Scientist: The target is Crl, a sigma factor-binding protein from Pseudaeromonas: MSAMHPNGRHTQDAFMQLGPYLRPEQSDSQRYFFDCLEVCLNLKHEPELREFWGWWLELTPCDSGFAMKSEFGLFSKEGIWEACTPPAKHKAALGASRQQFLGRLEALLTKWQMALVESRPAPASQPDEQPSAEPA

The starting binder is a nanobody: QVQLVESGGGLVQAGGSLRLSCVVSGSVSGNVELGWYRQAPGKQRELVAAIFNPNNIEYVDSVKGRFTISKDNAKKTVYLQMNSLKPEDTADYFCNLARYYTGKLTVWGQGTQVTVSS

Predicted structure:
């Protein structure tokens, strides 16, 4: 039986309360996008040229609740996420940051009687989906 | 549109303290970086302290342990508490707001002068 999703505005408001991670301009009722810019690589550069190690996380509605994709990576000076492995010295902090968010997300979805499921690649298709939707 | 207004600068003796304030007016969607920068006469502007998303805080080495950046979301204000001031901290101090995503935004304040006498 399909989960009963709240309307899009109520969902977005609730997701915004999970922390400063939701990107409202990249989110709508069919896709919620979160990210965290955790460690700045080039702090001495002008703000518009900075790059960050961090993570992103995407939720899409599905029958049981939400399907999730997430990656650690590099947020480039071009304003896009790249699939780069963070340095080992940051791996613990990055993992802890995302796990803290996931804990809050799972608690919220449990209150909605919804599951959080990892997205699976379709057979014979690419597993690498990128957060490409932008409200420009 | 978004504007930043700094205050709290002035003349202070070495070893003294000042607290700078930066009020953010207007509305900004999404998450932003907030920071303090400084520029001494004839020098390039340099980072002093920044709050990244989430609440990660970075300081330039020369101010670590002496300066503290903080924010008050209800007042839309960013602070820089400056303790144990030295003459080399003399500069014009600027607040910055940056958003790194689609629809990138960077806004600078007009600055507030800090002068540390020996």
């Amino acid at each position: 039986m399909s989960a009963m999703h709240p309307n899009g505005r109520h969902t977005q408001d609730a997701f915004m309360q999970l922390g400063p991670y939701l990107r409202p301009e990249q989110s709508d009722s069919q896709r919620y996008f979160f990210d965290c810019l955790e460690v700045c690589l080039n702090l001495k550069h002008e703000p518009e040229l900075r790059e960050f190690w961090g993570w992103w996380l995407e939720l899409t509605p599905c029958d049981s609740g939400f399907a999730m994709k997430s990656e650690f990576g590099l947020f480039s000076k071009e304003g896009i996420w790249e699939a780069c492995t963070p340095p080992a010295k940051h791996k613990a902090a990055l993992g802890a940051s995302r796990q803290q968010f996931l804990g809050r997300l799972e608690a919220l979805l449990t209150k909605w009687q919804m599951a959080l499921v990892e997205s699976r690649p379709a057979p014979a298709s690419q597993p690498d989906e990128q957060p490409s939707a932008e409200p420009a | 549109q978004v504007q930043l207004v700094e205050s709290g600068g002035g003349l202070v003796q070495a070893g003294g303290s000042l607290r700078l304030s930066c009020v953010v007016s207007g509305s900004v969607s999404g998450n932003v970086e907030l920071g303090w920068y400084r520029q001494a006469p004839g020098k390039q502007r340099e980072l002093v302290a920044a709050i990244f998303n989430p609440n990660n805080i970075e300081y330039v080495d020369s101010v670590k342990g002496r300066f503290t950046i903080s924010k008050d979301n209800a007042k839309k204000t960013v602070y820089l508490q400056m303790n144990s001031l030295k003459p080399e901290d003399t500069a014009d101090y600027f607040c910055n707001l940056a958003r790194y995503y689609t629809g990138k935004l960077t806004v600078w304040g007009q600055g507030t002068q800090v002068t540390v006498s020996s």

Where do they meet?

Colleague: Structures and binding outcomes here all come from prediction, not measurement. Numbering runs sequentially along each chain, without an antibody scheme. The binder's CDR1 reaches target Pro20 and Arg50, CDR2 lies against Cys36, Glu38, Cys40 and Leu43, and CDR3 covers Arg23, Leu37, Pro47, Phe52 and Phe75. Each round compares mutations in the binder with the parent, the best design so far.

Scientist: If we introduce S29A, should we expect improvement?

Colleague: No, expect no meaningful change, so the parent stays. In CDR1, serine grazes target Glu25 and alanine grazes Pro24; neither seems to contribute much.

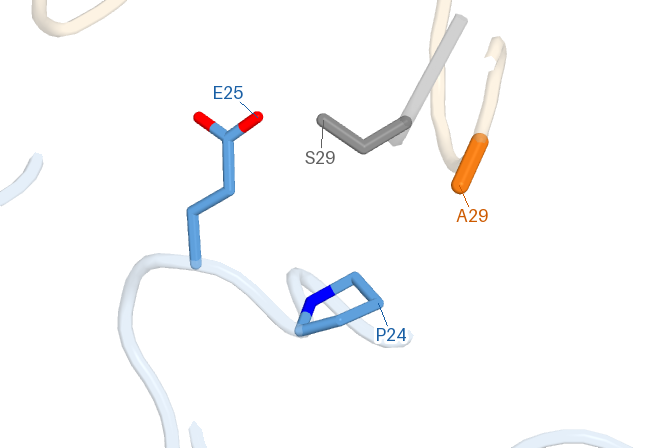
S29A near target Pro24 and Glu25, with the old side chain gray, the new one orange and target residues blue. Dashes in these pictures mark polar contacts in a single prediction; the text goes by what most predictions agree on, which may be fewer bonds.

Scientist: Does N31Q reduce the predicted hold on the target?

Colleague: No, the modelled hold becomes firmer, and this becomes the parent. In CDR1, asparagine hydrogen-bonds to the backbone of target Pro20. Glutamine keeps a bond there through its own backbone and adds one to the Leu37 backbone, probably thanks to its longer reach.

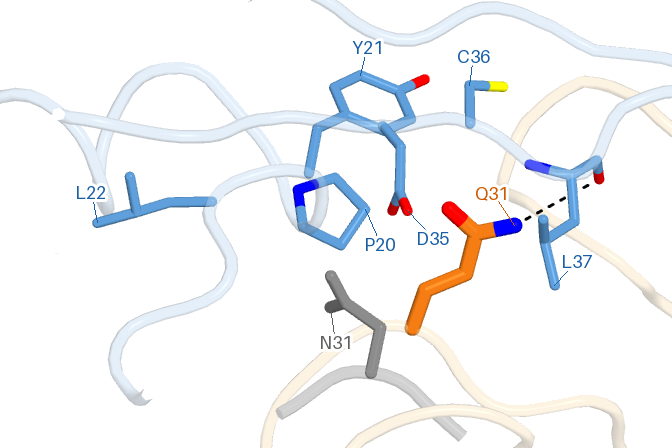
N31Q with target Pro20, Tyr21, Cys36 and Leu37.

Scientist: Would you expect F52L, Y100E and Y101W together to help it engage?

Colleague: No, they should hinder engagement. The pose shifts. Binder position 52 loses target Cys40 and Leu43, position 100 keeps only Leu37 from its largely nonpolar patch, and position 101 keeps only Arg23. Charge on that patch may be costly, but the mutations can't be judged separately.

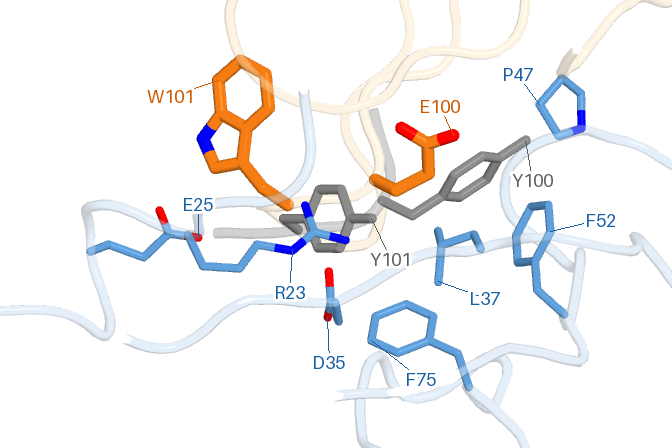
Y100E and Y101W with target Arg23, Asp35, Leu37, Pro47, Phe52 and Phe75.

Scientist: Is the E33V variant predicted to be tighter or looser than the parent?

Colleague: Much tighter in the prediction, and we carry it forward. This CDR1 position trades a salt bridge with target Arg50 for packing against target Leu43 and Phe52. Burying a carboxylate means stripping away its water, so valine plausibly suits these greasy neighbours better.

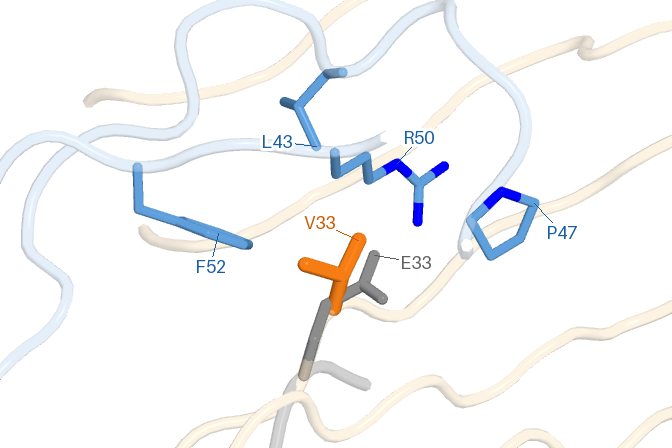
E33V with target Leu43, Pro47, Arg50 and Phe52.

Scientist: Is combining S29H, N96V and K104E bad news for predicted binding?

Colleague: No, it's predicted to be good news, and all three join the parent. Histidine packs against target Met16, where serine has no steady contact in that round's parent. In CDR3, position 96 loses a glancing touch on Pro47 and position 104 a bond to the Lys77 backbone, while binder Tyr100 and Tyr101 gain backbone hydrogen bonds to target Arg23. No single mutation can take the credit.

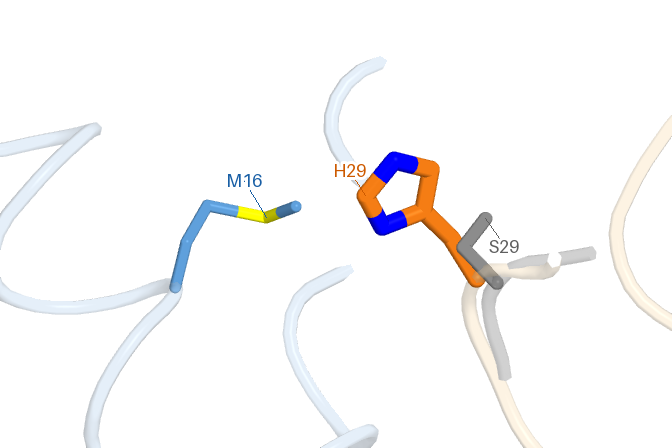
S29H beside target Met16.

Scientist: If we introduce Y100V, should we expect improvement?

Colleague: No, expect a decline. This CDR3 tyrosine touches target Leu37, Pro47, Arg50 and Phe52 and hydrogen-bonds to Arg23 and the Pro47 backbone. Valine keeps only Leu37 and Phe52, apparently too small to span the patch.

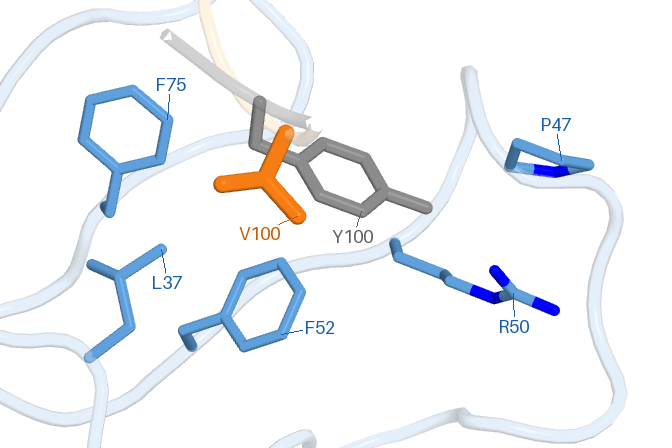
Y100V with target Leu37, Pro47, Arg50, Phe52 and Phe75.

Scientist: Does F52I reduce the predicted hold?

Colleague: Yes, the computed hold is reduced. The binder's CDR2 phenylalanine rests on target Leu37, Glu38 and Phe52. Isoleucine keeps the last but swaps the others for Cys40 and Leu43, and binder Val33 loses Leu43. A flat ring may fit better than a branched chain.

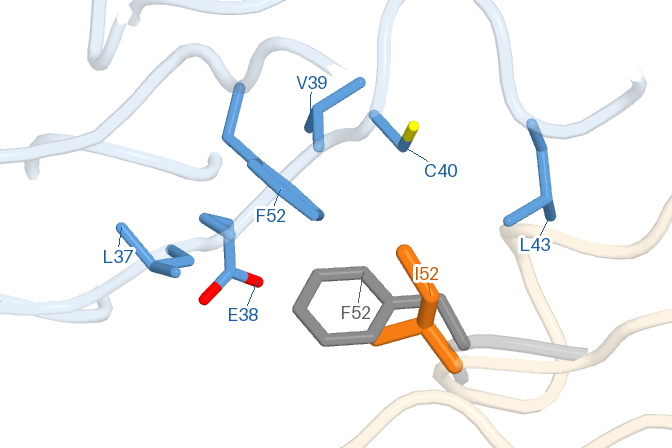
F52I with target Leu37, Glu38, Cys40, Leu43 and Phe52.

Scientist: Would you expect Q31R to help engagement?

Colleague: No, it should hinder it badly. By now binder Gln31 nestles among target Pro20, Tyr21, Cys36 and Leu37, still bonded to the Leu37 backbone. Arginine gives all that up for a salt bridge with Asp35, seemingly a poor trade.

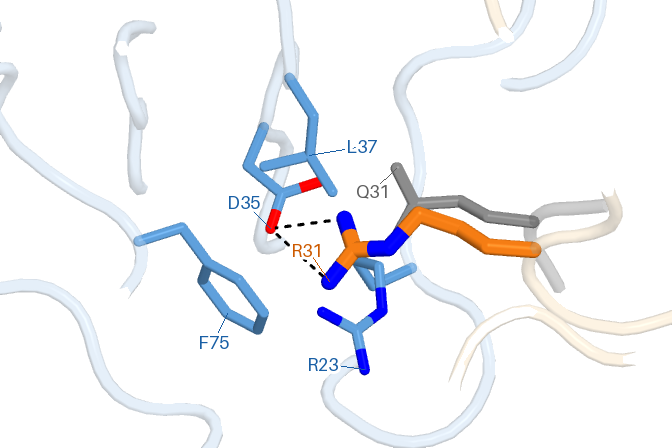
Q31R with target Arg23, Asp35, Leu37 and Phe75, the old binder overlaid on the new pose.

Scientist: Is Q31V modelled as tighter or looser than the parent?

Colleague: Much looser, by prediction. Valine touches only target Leu37, and the binder's CDR3 loses its backbone bonds to Arg23. A short side chain without an amide probably can't reproduce glutamine's reach or bonding.

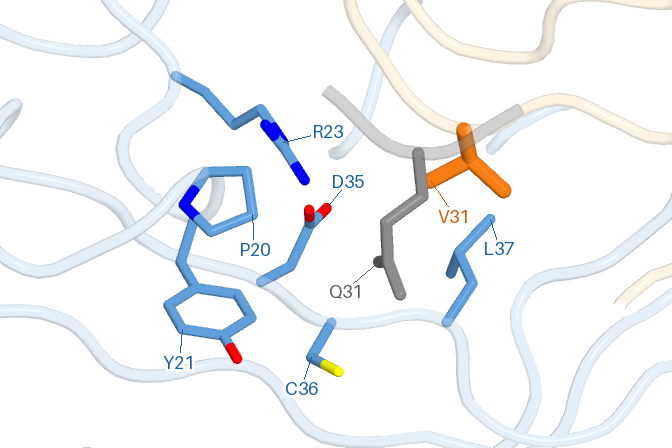
Q31V with target Pro20, Tyr21, Cys36 and Leu37.

Scientist: Is A98M bad news for predicted binding?

Colleague: Yes, it's predicted to be bad news. Both side chains meet target Pro47, but with methionine, binder Thr106 leaves Pro47 and Tyr100 and Tyr101 lose their backbone bonds to Arg23. The added bulk may displace CDR3.

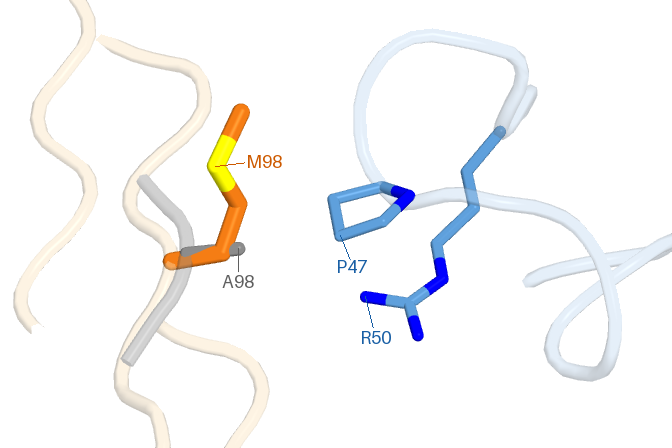
A98M near target Pro47 and Arg50.

Scientist: If we introduce N56D, E58Q and Y101G, should we expect improvement?

Colleague: No, expect a decline. In CDR2, Asp56 keeps the bond to the target's Cys40 backbone but loses the packing, while Gln58 still touches Leu43 and Lys44. Gly101 only brushes Arg23, which tyrosine both packs against and bonds to. Any of the three could contribute.

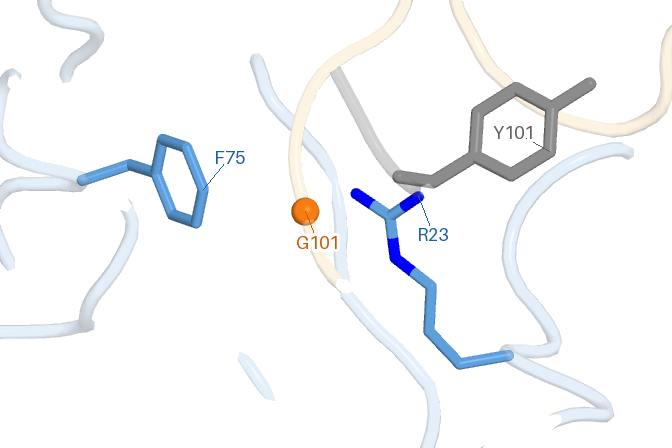
Y101G near target Arg23 and Phe75.

Scientist: Does Y59F reduce the predicted hold?

Colleague: No, the modelled hold is about the same, and the parent stays. Either CDR2 ring merely skims target Lys44, so the hydroxyl looks dispensable. Binder Tyr101 loses its backbone bond to Arg23 here too, suggesting that this loss alone doesn't explain the other declines.

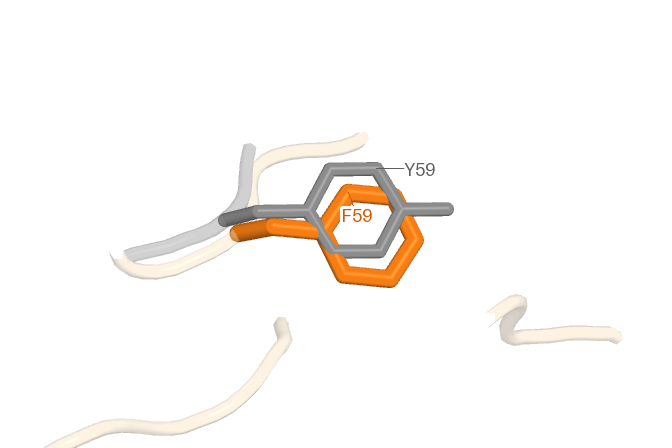
Y59F, with no target residue close enough to draw.

Scientist: Would you expect V33M, N56Y and Y101W together to help engagement?

Colleague: No, they should hinder it severely. The pose shifts. Binder position 33 leaves target Leu43 and Phe52, position 56 exchanges its Cys40 contacts for Val39, and position 101 still lies on Arg23 but loses the hydrogen bond. All three side chains grow, so crowding is plausible, though none is singled out.

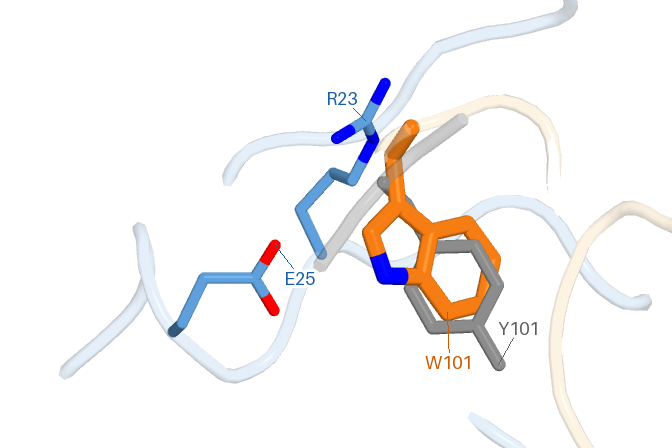
Y101W near target Arg23 and Glu25.

Scientist: Is Q31M predicted to be tighter or looser than the parent?

Colleague: Far looser in the prediction. Methionine packs on the same target residues as glutamine but lacks the hydrogen bond to the Leu37 backbone. Some contacts elsewhere go too, including binder Asp61's salt bridge with target Lys44. I infer that the amide matters, beyond filling the space.

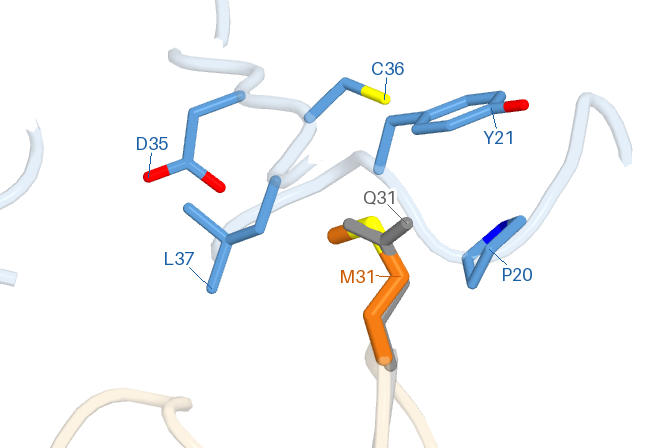
Q31M with target Pro20, Tyr21, Cys36 and Leu37.

Scientist: Is F52K bad news for predicted binding?

Colleague: Yes, the prediction is very bad news. The variant has no reliable placement, so its contacts can't be read. Putting a charge where the ring meets target Leu37 and Phe52 is a likely cause.

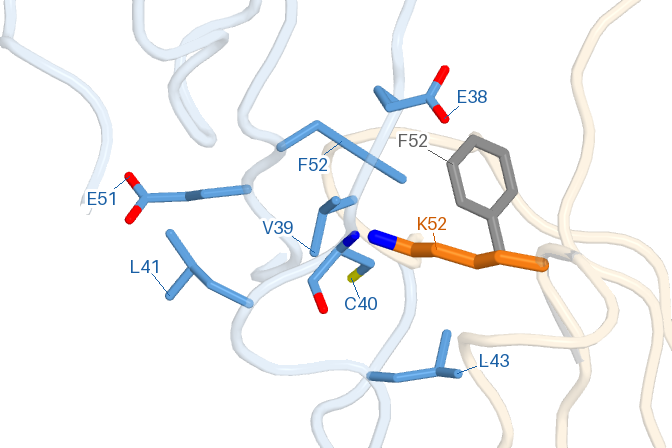
F52K overlaid on the parent's pose, with target Glu38, Cys40, Leu43 and Phe52.

Scientist: If we introduce E58R, should we expect improvement?

Colleague: No, expect a steep decline. Binder Glu58 lies against target Leu43 and Lys44, and with arginine no trustworthy pose emerges. Repulsion from Lys44 is plausible, but there are no contacts to confirm it.

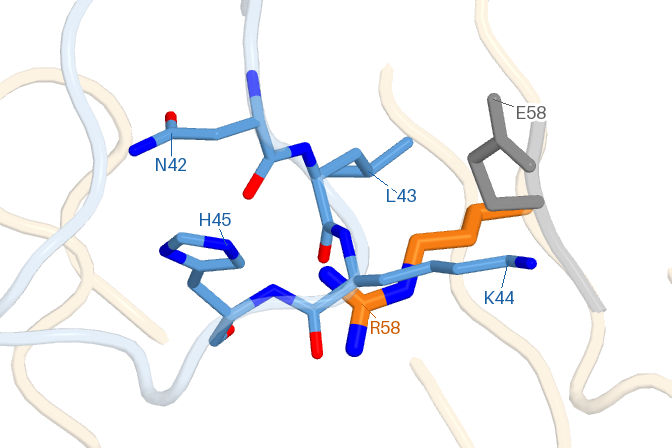
E58R overlaid on the parent's pose, with target Leu43, Lys44 and His45.

Scientist: Does Q31I reduce the predicted hold?

Colleague: Yes, the computed hold is reduced. Like valine, isoleucine touches only target Leu37 and lacks glutamine's hydrogen bond. The contacts don't explain why it suffers less than valine or methionine.

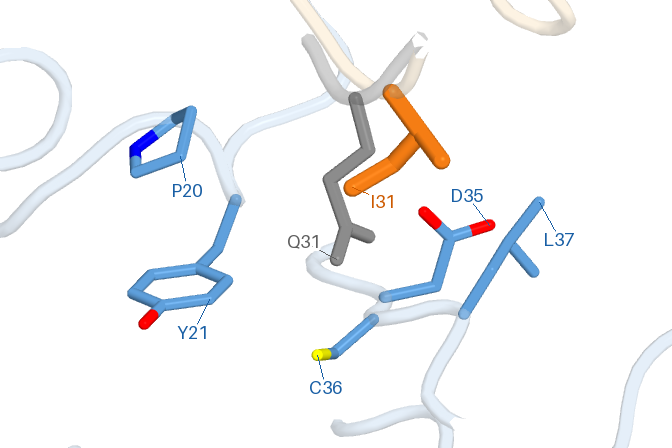
Q31I with target Pro20, Tyr21, Cys36 and Leu37.

Scientist: Which design comes out best?

Colleague: The one carrying N31Q, E33V, S29H, N96V and K104E. It is predicted to bind far better than the start, with a confidently modelled interface: QVQLVESGGGLVQAGGSLRLSCVVSGSVHGQVVLGWYRQAPGKQRELVAAIFNPNNIEYVDSVKGRFTISKDNAKKTVYLQMNSLKPEDTADYFCVLARYYTGELTVWGQGTQVTVSS

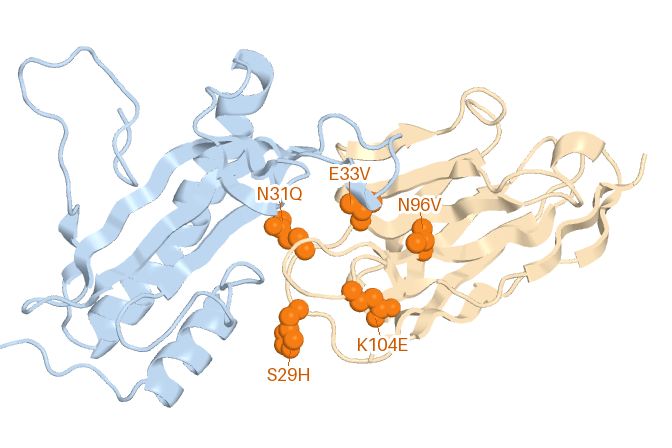
The final complex, target pale blue and binder pale orange, with side chains that differ from the start as orange spheres.

Scientist: So what does this target want from a binder?

Colleague: The predictions favor nonpolar packing around target Leu37, Leu43, Pro47 and Phe52, supported by hydrogen bonds to the target's backbone. On the binder, that means valine at 33, phenylalanine at 52, tyrosine at 100, and glutamine at 31, whose amide appears to reach the Leu37 backbone. They also favor a small residue at 98 and keeping glutamate at 58, beside target Lys44. Binder His29, Asn56 and Tyr101 make contacts, but their individual worth is unresolved.

They disfavor positive charge at binder positions 31, 52 and 58, purely hydrophobic replacements at 31, smaller branched side chains at 52 or 100, and bulk at 98. Nor is a salt bridge automatically a gain: at both 31 and 33, the uncharged residue that packs against the target is predicted to bind far better than the charged one.